# Mutational study of a minibinder against MoaD

The binder covered a face of *Prochlorococcus* MoaD, a molybdenum cofactor biosynthesis protein, formed by several β-strands and their adjoining loops. Valine, leucine, isoleucine and methionine side chains made much of this surface hydrophobic, while asparagine, glutamine and glutamate supplied polar groups.

Target sequence: MESEKSNKIKVVLLSSIAEDLGWNEKFLTIEGSQMKVFSVWKLINSKLPQDNIIVSINQEITDMDAKINPNDEVAFMPMFTGG

Starting design, a helical minibinder of 78 residues: SPVETAMRIARRLLERAEKKGSGELDERDMKIVLELLRFLLRYYFATGDKEILRRIKELVKNNPFAKSKVESFLKSAQ

Modelled complex:
Amino acid sequence: MESEKSNKIKVVLLSSIAEDLGWNEKFLTIEGSQMKVFSVWKLINSKLPQDNIIVSINQEITDMDAKINPNDEVAFMPMFTGG
Amino acid sequence: SPVETAMRIARRLLERAEKKGSGELDERDMKIVLELLRFLLRYYFATGDKEILRRIKELVKNNPFAKSKVESFLKSAQ
Repeated sequence: MESEKSNKIKVVLLSSIAEDLGWNEKFLTIEGSQMKVFSVWKLINSKLPQDNIIVSINQEITDMDAKINPNDEVAFMPMFTGG
Repeated sequence: SPVETAMRIARRLLERAEKKGSGELDERDMKIVLELLRFLLRYYFATGDKEILRRIKELVKNNPFAKSKVESFLKSAQ
């Protein structure tokens, strides 16, 4: 059985973020006990500015300051149209 | 998958509006739902996957505003 102590998260990228980075879904190992969404954003090293990025944890819209936990799904979506 | 993630986020936002009894999305949630629907509809047109279209229609069935936007997108794309 997959352990609840896994230090991995699932990262999902939509639209132009996926195009920029060349992938749309992968698992990342998280380090330290105080990982936030923006830490993940920095790790994936996107060139897009973060102020136009919508983020979610486990399908709940949140913000870059939210804490992430092992086994979370973190998604990044650009807000180009309408915004 | 990005498609499944988009479906689930949109479903949660739309279900939250239904649960409140108003059926109205706040402005930010509406913009997010519309971006997700645009992504999903573009995926449908790119792949021809009719099951995706069926799921989009099911997703918006109880939100007249979102349903209207999906219908408008479909007409403009012909």

All structures and binding outcomes here were predicted by computation, and none was measured experimentally.

The binder's first helix ran from target Val12 and Asn24 to the target loop carrying Gln59, Glu60 and Ile61. Its second helix lay against target Leu14, Ile61, Met77 and Met79. In each trial, a script introduced mutations into the best design so far, called the reference.

## Trial 1: I9L/L13R/K31Y/E35Q

In the starting design, binder Ile9 touched target Gln59 and Ile61, binder Leu13 shared that isoleucine, and binder Lys31 and Glu35 rested on target Met79. Replacing all four produced a large predicted regression from the reference.

The variant could not be placed reliably on the target. Arginine may have brought an unwelcome charge beside target Ile61, although any of the mutations could have contributed. The starting design remained the reference.

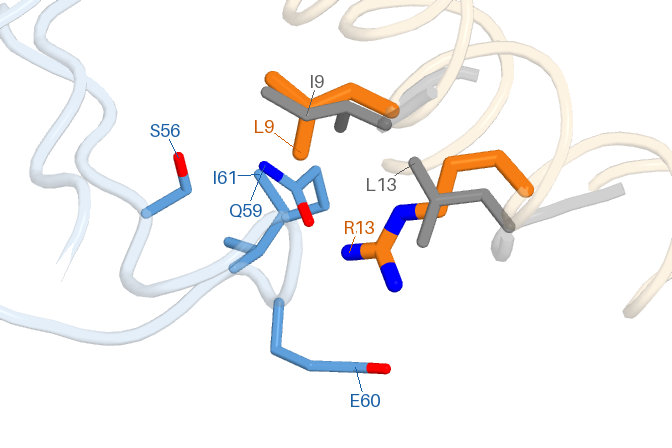
Binder mutations I9L and L13R near target Gln59, Glu60 and Ile61, with old side chains in gray, new ones in orange and target residues in blue. Throughout, dashed lines are the polar contacts of just the one model drawn; some don't hold up in repeat predictions, and the text doesn't count them.

## Trial 2: L41V/L59A

Binder Leu41, in the second helix, and Leu59, in the third, had no persistent contact with MoaD. With both shortened, affinity was estimated to be close to that of the reference.

The new residues also lacked steady target contacts, and the fold apparently tolerated the lost bulk. Neither mutation was carried forward.

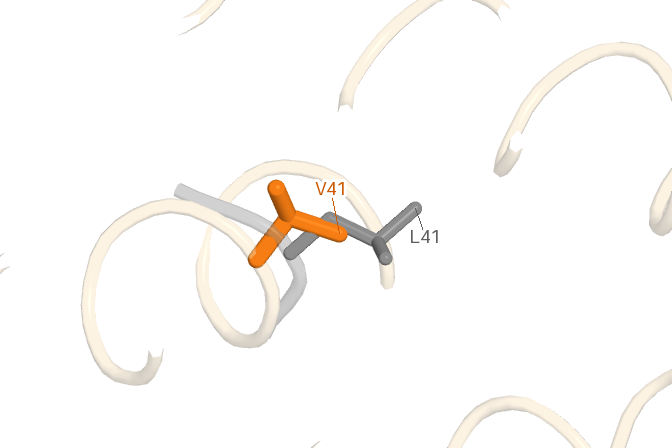
Binder mutation L41V, with no target residue near enough to be drawn.

## Trial 3: K31R/I32T

Binder Lys31 lay against target Met79, and binder Ile32 sat among target Ile61, Met77 and Met79. With K31R/I32T, recognition of the target was predicted to deteriorate.

Binder Arg31 still reached target Met79, but binder Thr32 touched only target Ile54, and a salt bridge between binder Arg16 and target Glu60 disappeared. The smaller, polar threonine probably suited these hydrophobic surroundings less well. The pair was discarded.

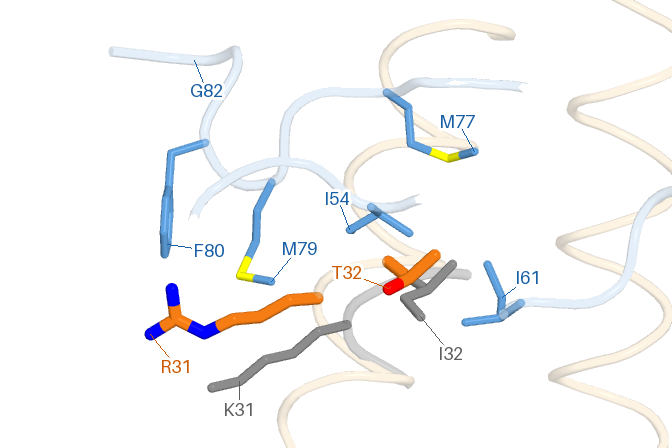
Binder mutations I32T and K31R near target Ile54, Ile61, Met77 and Met79.

## Trial 4: I9M/K31P/S68A/L74I

Binder Ile9 contacted target Gln59 and Ile61, and binder Lys31 contacted target Met79. Ser68 and Leu74, in the binder's fourth helix, had no regular partner on MoaD. The four mutations were predicted to render the binder more potent at binding than the reference.

Binder Met9 now lay against target Ser56 and Gln59, binder Pro31 kept the contact with target Met79, and binder Glu35 gained one with target Met77. Flexible, unbranched methionine may have fitted the surface better, and proline may have adjusted the second helix, but neither effect was isolated. This variant became the reference.

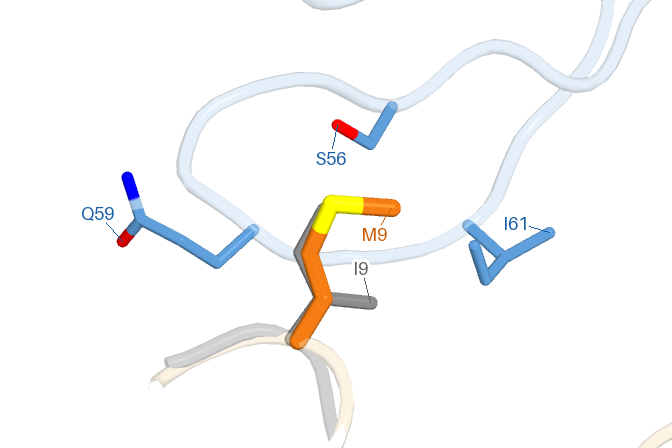
Binder mutation I9M beside target Ser56, Gln59 and Ile61.

## Trial 5: P31M/I32F/L34Q/L36W

In the new reference, binder Pro31 touched target Met79, binder Ile32 touched target Ile54, Ile61 and Met79, and binder Leu36 touched target Met77. Binder Leu34 had no stable contact. Mutating these four gave a severe computed regression.

No dependable binding arrangement emerged. Two large aromatic rings, one helical turn apart, may have overfilled the space between the proteins. The reference was retained.

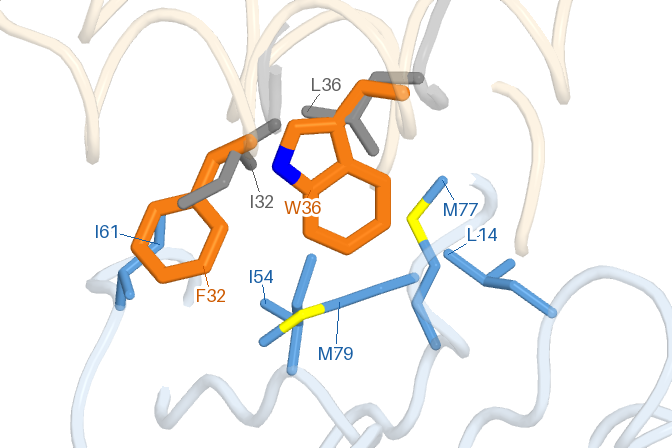
Binder mutations I32F and L36W near target Leu14, Ile54, Ile61, Met77 and Met79.

## Trial 6: I32L/E35A

Binder Ile32 sat among target Ile54, Ile61 and Met79, while binder Glu35 extended along target Met77, Met79 and Phe80. The I32L/E35A variant's affinity was estimated to be far lower than that of the reference.

Leucine kept the same partners, but binder Ala35 only grazed target Ile54 and Met77, and the binder shifted position. Glutamate's methylene groups can pack against nonpolar residues, so their loss was a plausible cause, as was leucine's different branching. Neither mutation was kept.

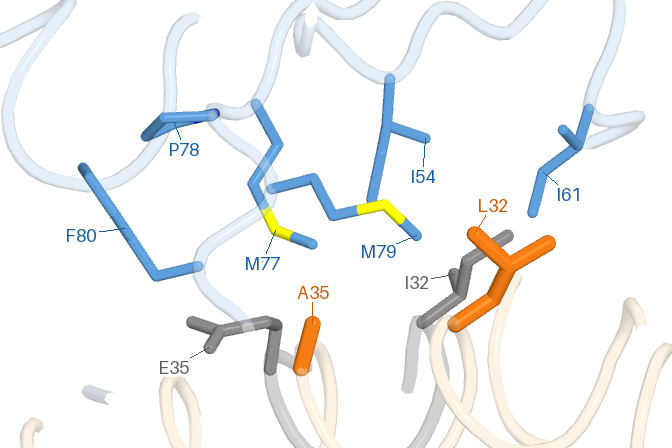
Binder mutations I32L and E35A near target Ile54, Ile61, Met77, Met79 and Phe80.

## Trial 7: T5M/R8H

Binder Thr5 touched target Val12 and hydrogen-bonded to target Glu73, and binder Arg8 leaned on target Gln59. Once T5M/R8H was made, recognition was expected to weaken.

Binder Met5 spread across target Val12, Gln59, Glu73 and Ala75 but lacked the hydrogen bond, while binder His8 kept arginine's partner. The broader packing may not have repaid the loss of threonine's hydroxyl, though histidine could also have carried a cost. The reference stood.

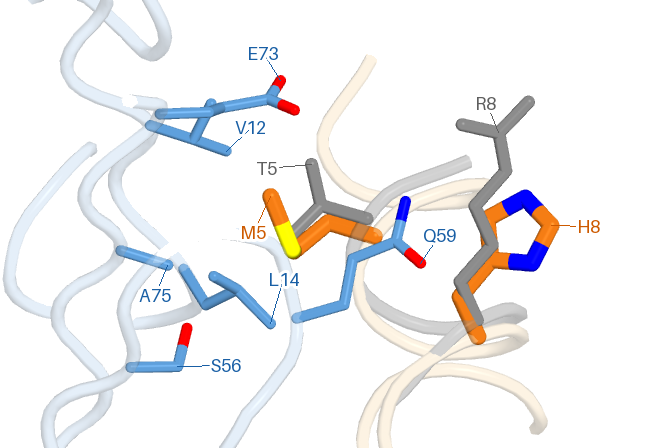
Binder mutations T5M and R8H near target Val12, Gln59, Glu73 and Ala75.

## Trial 8: A6D/R12K/E35K/L36E

Binder Ala6 brushed target Leu14, and binder Arg12 lay along target Gln59 and Glu60, forming a salt bridge with the latter. Binder Glu35 and Leu36 shared target Met77, with the glutamate also reaching target Met79 and Phe80. In the prediction, these mutations left the binder much less potent at binding.

Its position on MoaD became uncertain. Carboxylates facing target Leu14 and Met77 would be costly to remove from water, which offered one likely explanation. The variant was set aside.

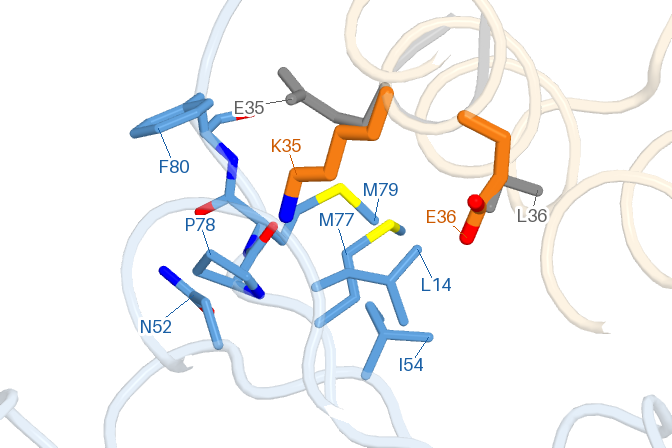
Binder mutations E35K and L36E, superimposed on the earlier design's pose, near target Leu14, Met77, Met79 and Phe80.

## Trial 9: S1K/A6Y/R12W/K69H

Binder Ser1 made a backbone hydrogen bond to target Glu25, binder Ala6 just reached target Leu14, and binder Arg12 engaged target Gln59 and Glu60. Binder Lys69 had no lasting contact. Their replacement was modelled as a major regression from the reference.

No convincing complex was obtained. Tryptophan could not supply arginine's salt bridge, and tyrosine may have been too large for alanine's space. None of these mutations was retained.

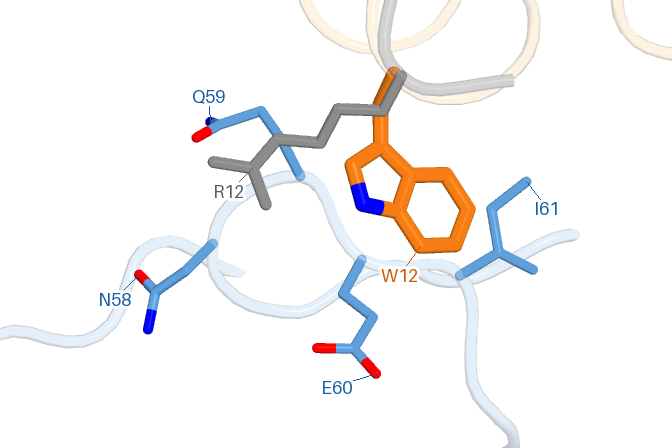
Binder mutation R12W beside target Asn58, Gln59, Glu60 and Ile61.

## Trial 10: P2L/R12N/I32V/R42Q

Binder Pro2 rested on target Val12 and Asn24, binder Arg12 on target Gln59 and Glu60, and binder Ile32 on target Ile54, Ile61 and Met79. Binder Arg42 had no consistent partner on MoaD. The mutant's estimated affinity fell far below that of the reference.

Binder Leu2 and Thr5 both lacked contact with target Val12, and binder Val32 fell short of target Met79. Binder Asn12 hydrogen-bonded to the backbone of target Gln59 but made no salt bridge. Losses along both helices probably added up, and the variant was dropped.

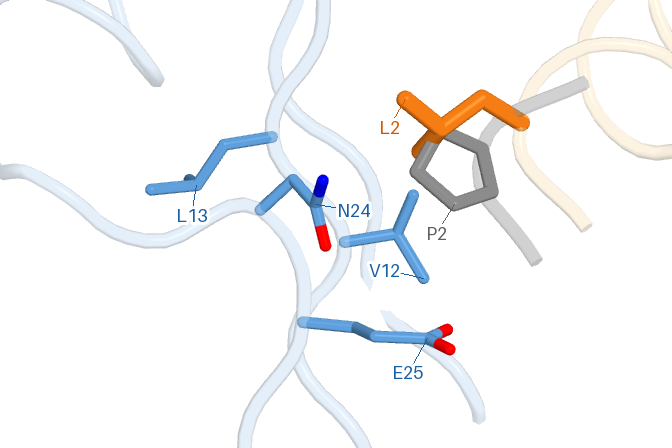
Binder mutation P2L near target Val12, Leu13, Asn24 and Glu25.

## Trial 11: E35L/F39M

Binder Glu35 contacted target Met77, Met79 and Phe80, and binder Phe39 covered target Leu14. With E35L/F39M in place, recognition was predicted to decline.

Binder Met39 reached target Leu14, Ser15 and Met77. However, binder Leu35 retained only target Met79, which binder Pro31 no longer touched. Side-chain shape may have mattered more here than added hydrophobicity. The reference was unchanged.

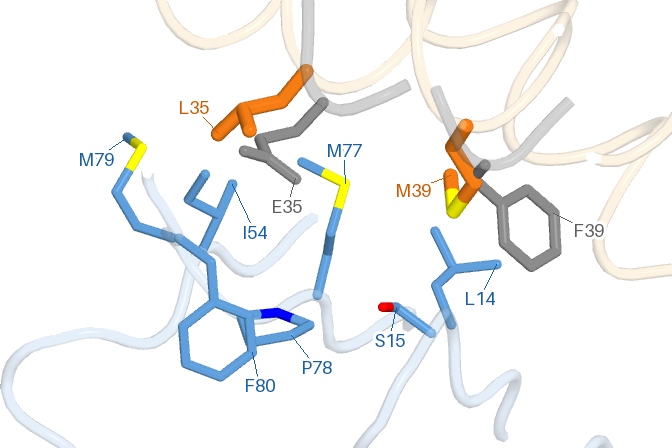
Binder mutations E35L and F39M near target Leu14, Ser15, Met77, Met79 and Phe80.

## Trial 12: P2R/R12S/P31Y/E35I

Binder Pro2 met target Val12 and Asn24, and binder Arg12 paired with target Glu60. Binder Pro31 and Glu35 both lay against the target loop at Met79. Together, the substitutions were expected to make the binder far less potent at binding.

The prediction gave no trustworthy placement from which to read contacts. Plausibly, removing the salt bridge while putting a long, charged residue beside target Val12 loosened the first helix. The mutations were not adopted.

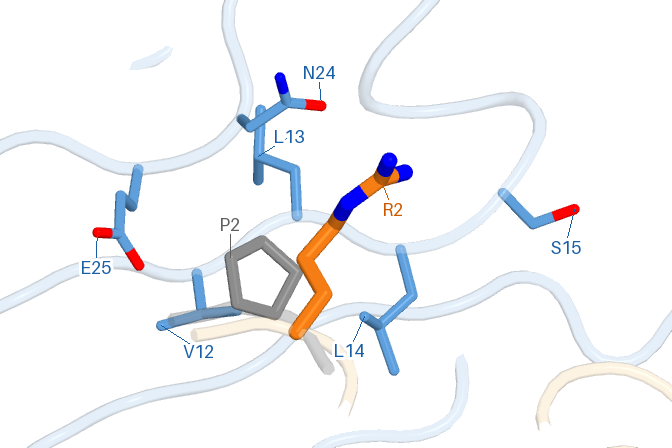
Binder mutation P2R near target Val12, Leu14, Asn24 and Glu25.

## Trial 13: A6L/R8M

Binder Ala6 made only glancing contact with target Leu14, while binder Arg8 touched target Gln59. A6L/R8M registered as a large predicted regression from the reference.

Both new side chains packed against those same partners. Elsewhere, binder Pro2 lost target Val12, and binder Phe39 moved from target Leu14 to Met77 and Pro78. The added leucine may have crowded out its neighbors, although its effect was not separated from that of R8M. The pair was rejected.

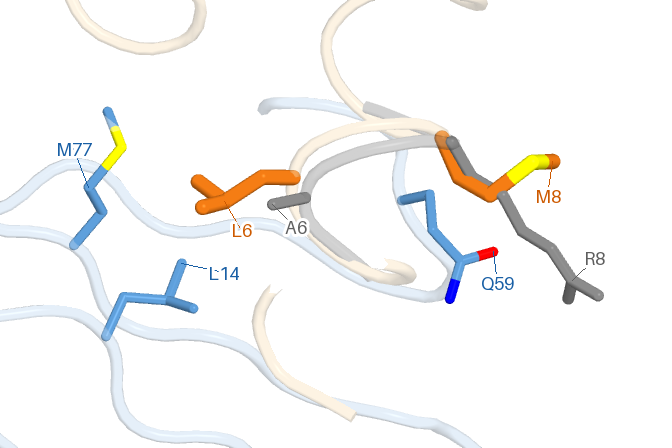
Binder mutations R8M and A6L near target Leu14, Gln59 and Met77.

## Trial 14: L34A/Y43E

Leu34 and Tyr43 belonged to the binder's second helix, and neither was in steady contact with MoaD. The L34A/Y43E variant's affinity was estimated to be higher than that of the reference.

Neither new residue held a target contact, so direct interactions did not explain the gain. An indirect effect on the helix or on overall charge was possible. This variant became the reference, with both mutations carried forward.

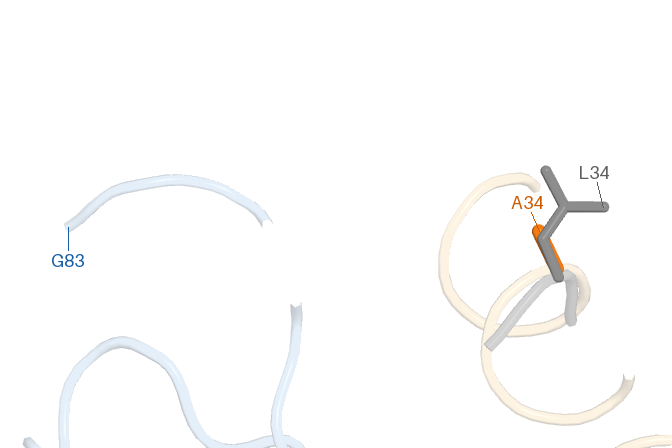
Binder mutation L34A with target Gly83.

## Trial 15: R12K/I32V/E35D/L36Y

In this reference, binder Arg12 formed its salt bridge with target Glu60, and binder Ile32 touched target Ile54 and Ile61. Binder Glu35 lay on target Met77 and Met79, and binder Leu36 on target Met77. With all four replaced, recognition was predicted to deteriorate sharply.

Binder Lys12 and Asp35 hydrogen-bonded to the target backbone at Gln59 and Phe80, respectively, while binder Tyr36 added target Leu14 and binder Met9 added target Ile61. Yet the salt bridge was gone, binder Val32 missed target Ile61, and the aspartate reached neither target methionine. Even conservative substitutions apparently sacrificed useful reach, and tyrosine's bulk may have compounded this. The reference was kept.

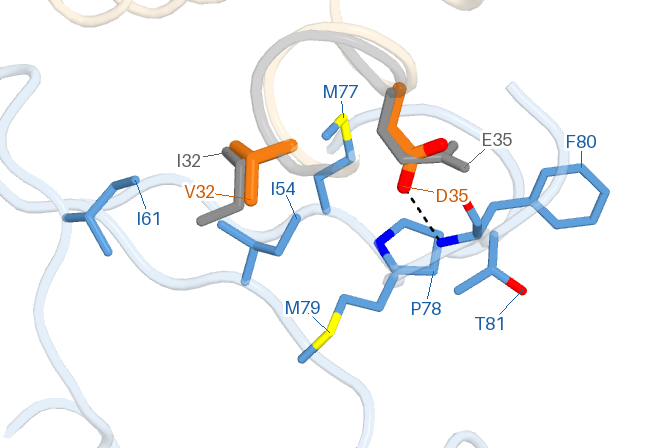
Binder mutations E35D and I32V near target Ile54, Ile61, Met77, Met79 and Phe80.

## Trial 16: P2A/L36Y

Binder Pro2 fitted against target Val12 and Asn24, and binder Leu36 against target Met77. P2A/L36Y was computed to render the binder much less potent at binding than the reference.

Binder Ala2 merely skimmed target Val12, Leu13, Leu14 and Glu25. Binder Tyr36 contacted target Leu14 and Met77, binder Met9 gained target Ile61, and binder Arg12 hydrogen-bonded to the backbone of target Gln59. These additions seemingly could not offset the lost proline packing, a poorly accommodated tyrosine, or both. The variant was discarded.

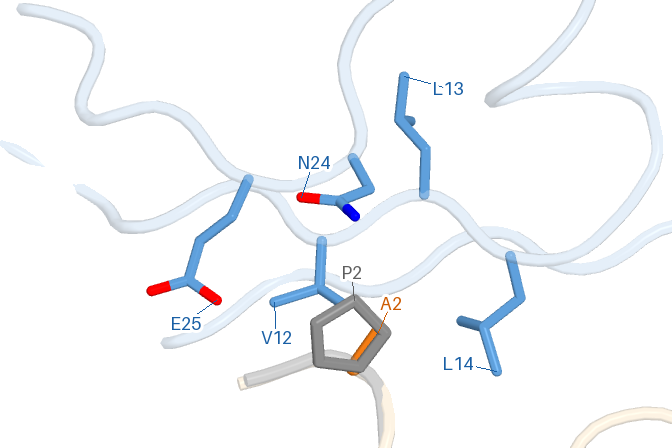
Binder mutation P2A near target Val12, Leu13, Leu14, Asn24 and Glu25.

## Trial 17: R8H/R12G/L36S/F39L

Binder Arg8 and Arg12 both touched target Gln59, with the second arginine also bridging to target Glu60. Binder Leu36 and Phe39 covered target Met77 and Leu14, respectively. Replacing them gave a steep predicted regression.

No bound orientation could be assigned with confidence. The smaller residues probably removed both packing and charge pairing, and glycine may have destabilized the first helix. The reference stayed in place.

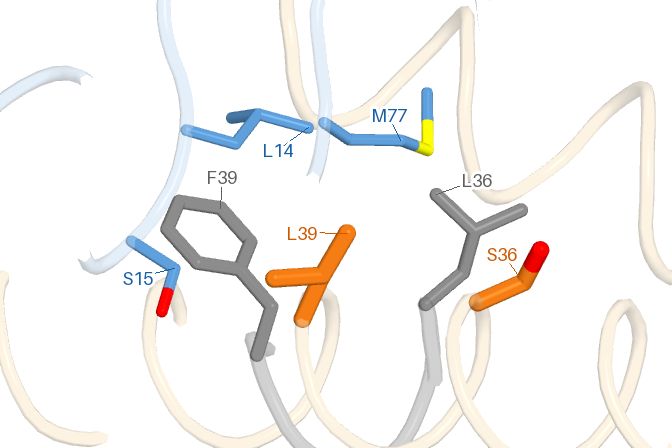
Binder mutations F39L and L36S near target Leu14, Ser15 and Met77.

## The resulting design

The best design overall came from trial 14 and carried I9M/K31P/L34A/Y43E/S68A/L74I. It was predicted to bind better than the starting design, and its interface was modelled with confidence.

Final sequence: SPVETAMRMARRLLERAEKKGSGELDERDMPIVAELLRFLLREYFATGDKEILRRIKELVKNNPFAKAKVESFIKSAQ

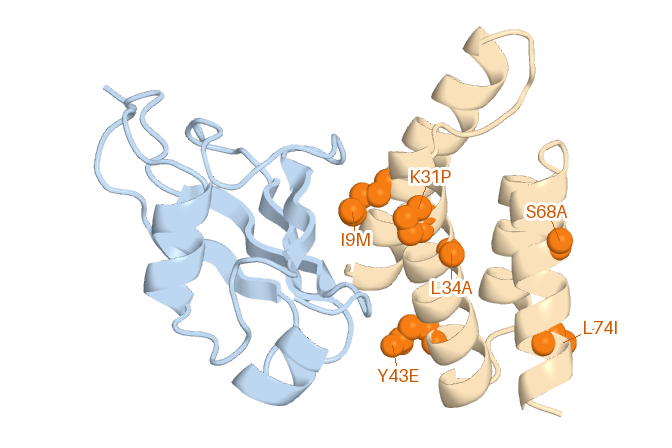
The whole final complex, with MoaD in pale blue, the binder in pale orange and side chains that differ from the start as orange spheres.

## What the predictions favored against MoaD

On the binder's first helix, the predictions favored compact Pro2 against target Val12 and Asn24, the hydroxyl of Thr5 beside target Glu73, and a small residue at position 6. Farther along, binder Arg8 and Met9 laid long side chains against target Gln59, binder Arg12 supplied the salt bridge to target Glu60, and binder Leu13 covered target Ile61.

On the second helix, they favored medium-sized aliphatic residues, with binder Ile32 on target Ile54 and Ile61 and binder Leu36 on target Met77. Binder Pro31 and Glu35 packed around target Met79, and aromatic binder Phe39 covered target Leu14. Every variant that replaced binder Glu35 had weaker predicted binding, even when the replacement was hydrophobic.

The predictions disfavored variants that put polar, charged or bulky aromatic residues at binder positions 32 and 36, enlarged binder Ala6, or replaced binder Pro2 or Arg12. Because mutations always came in groups, these individual preferences remained inferences. Both predicted gains left those residues intact and included changes at positions without steady target contact, whereas new contacts often accompanied weaker predicted binding when established ones were lost.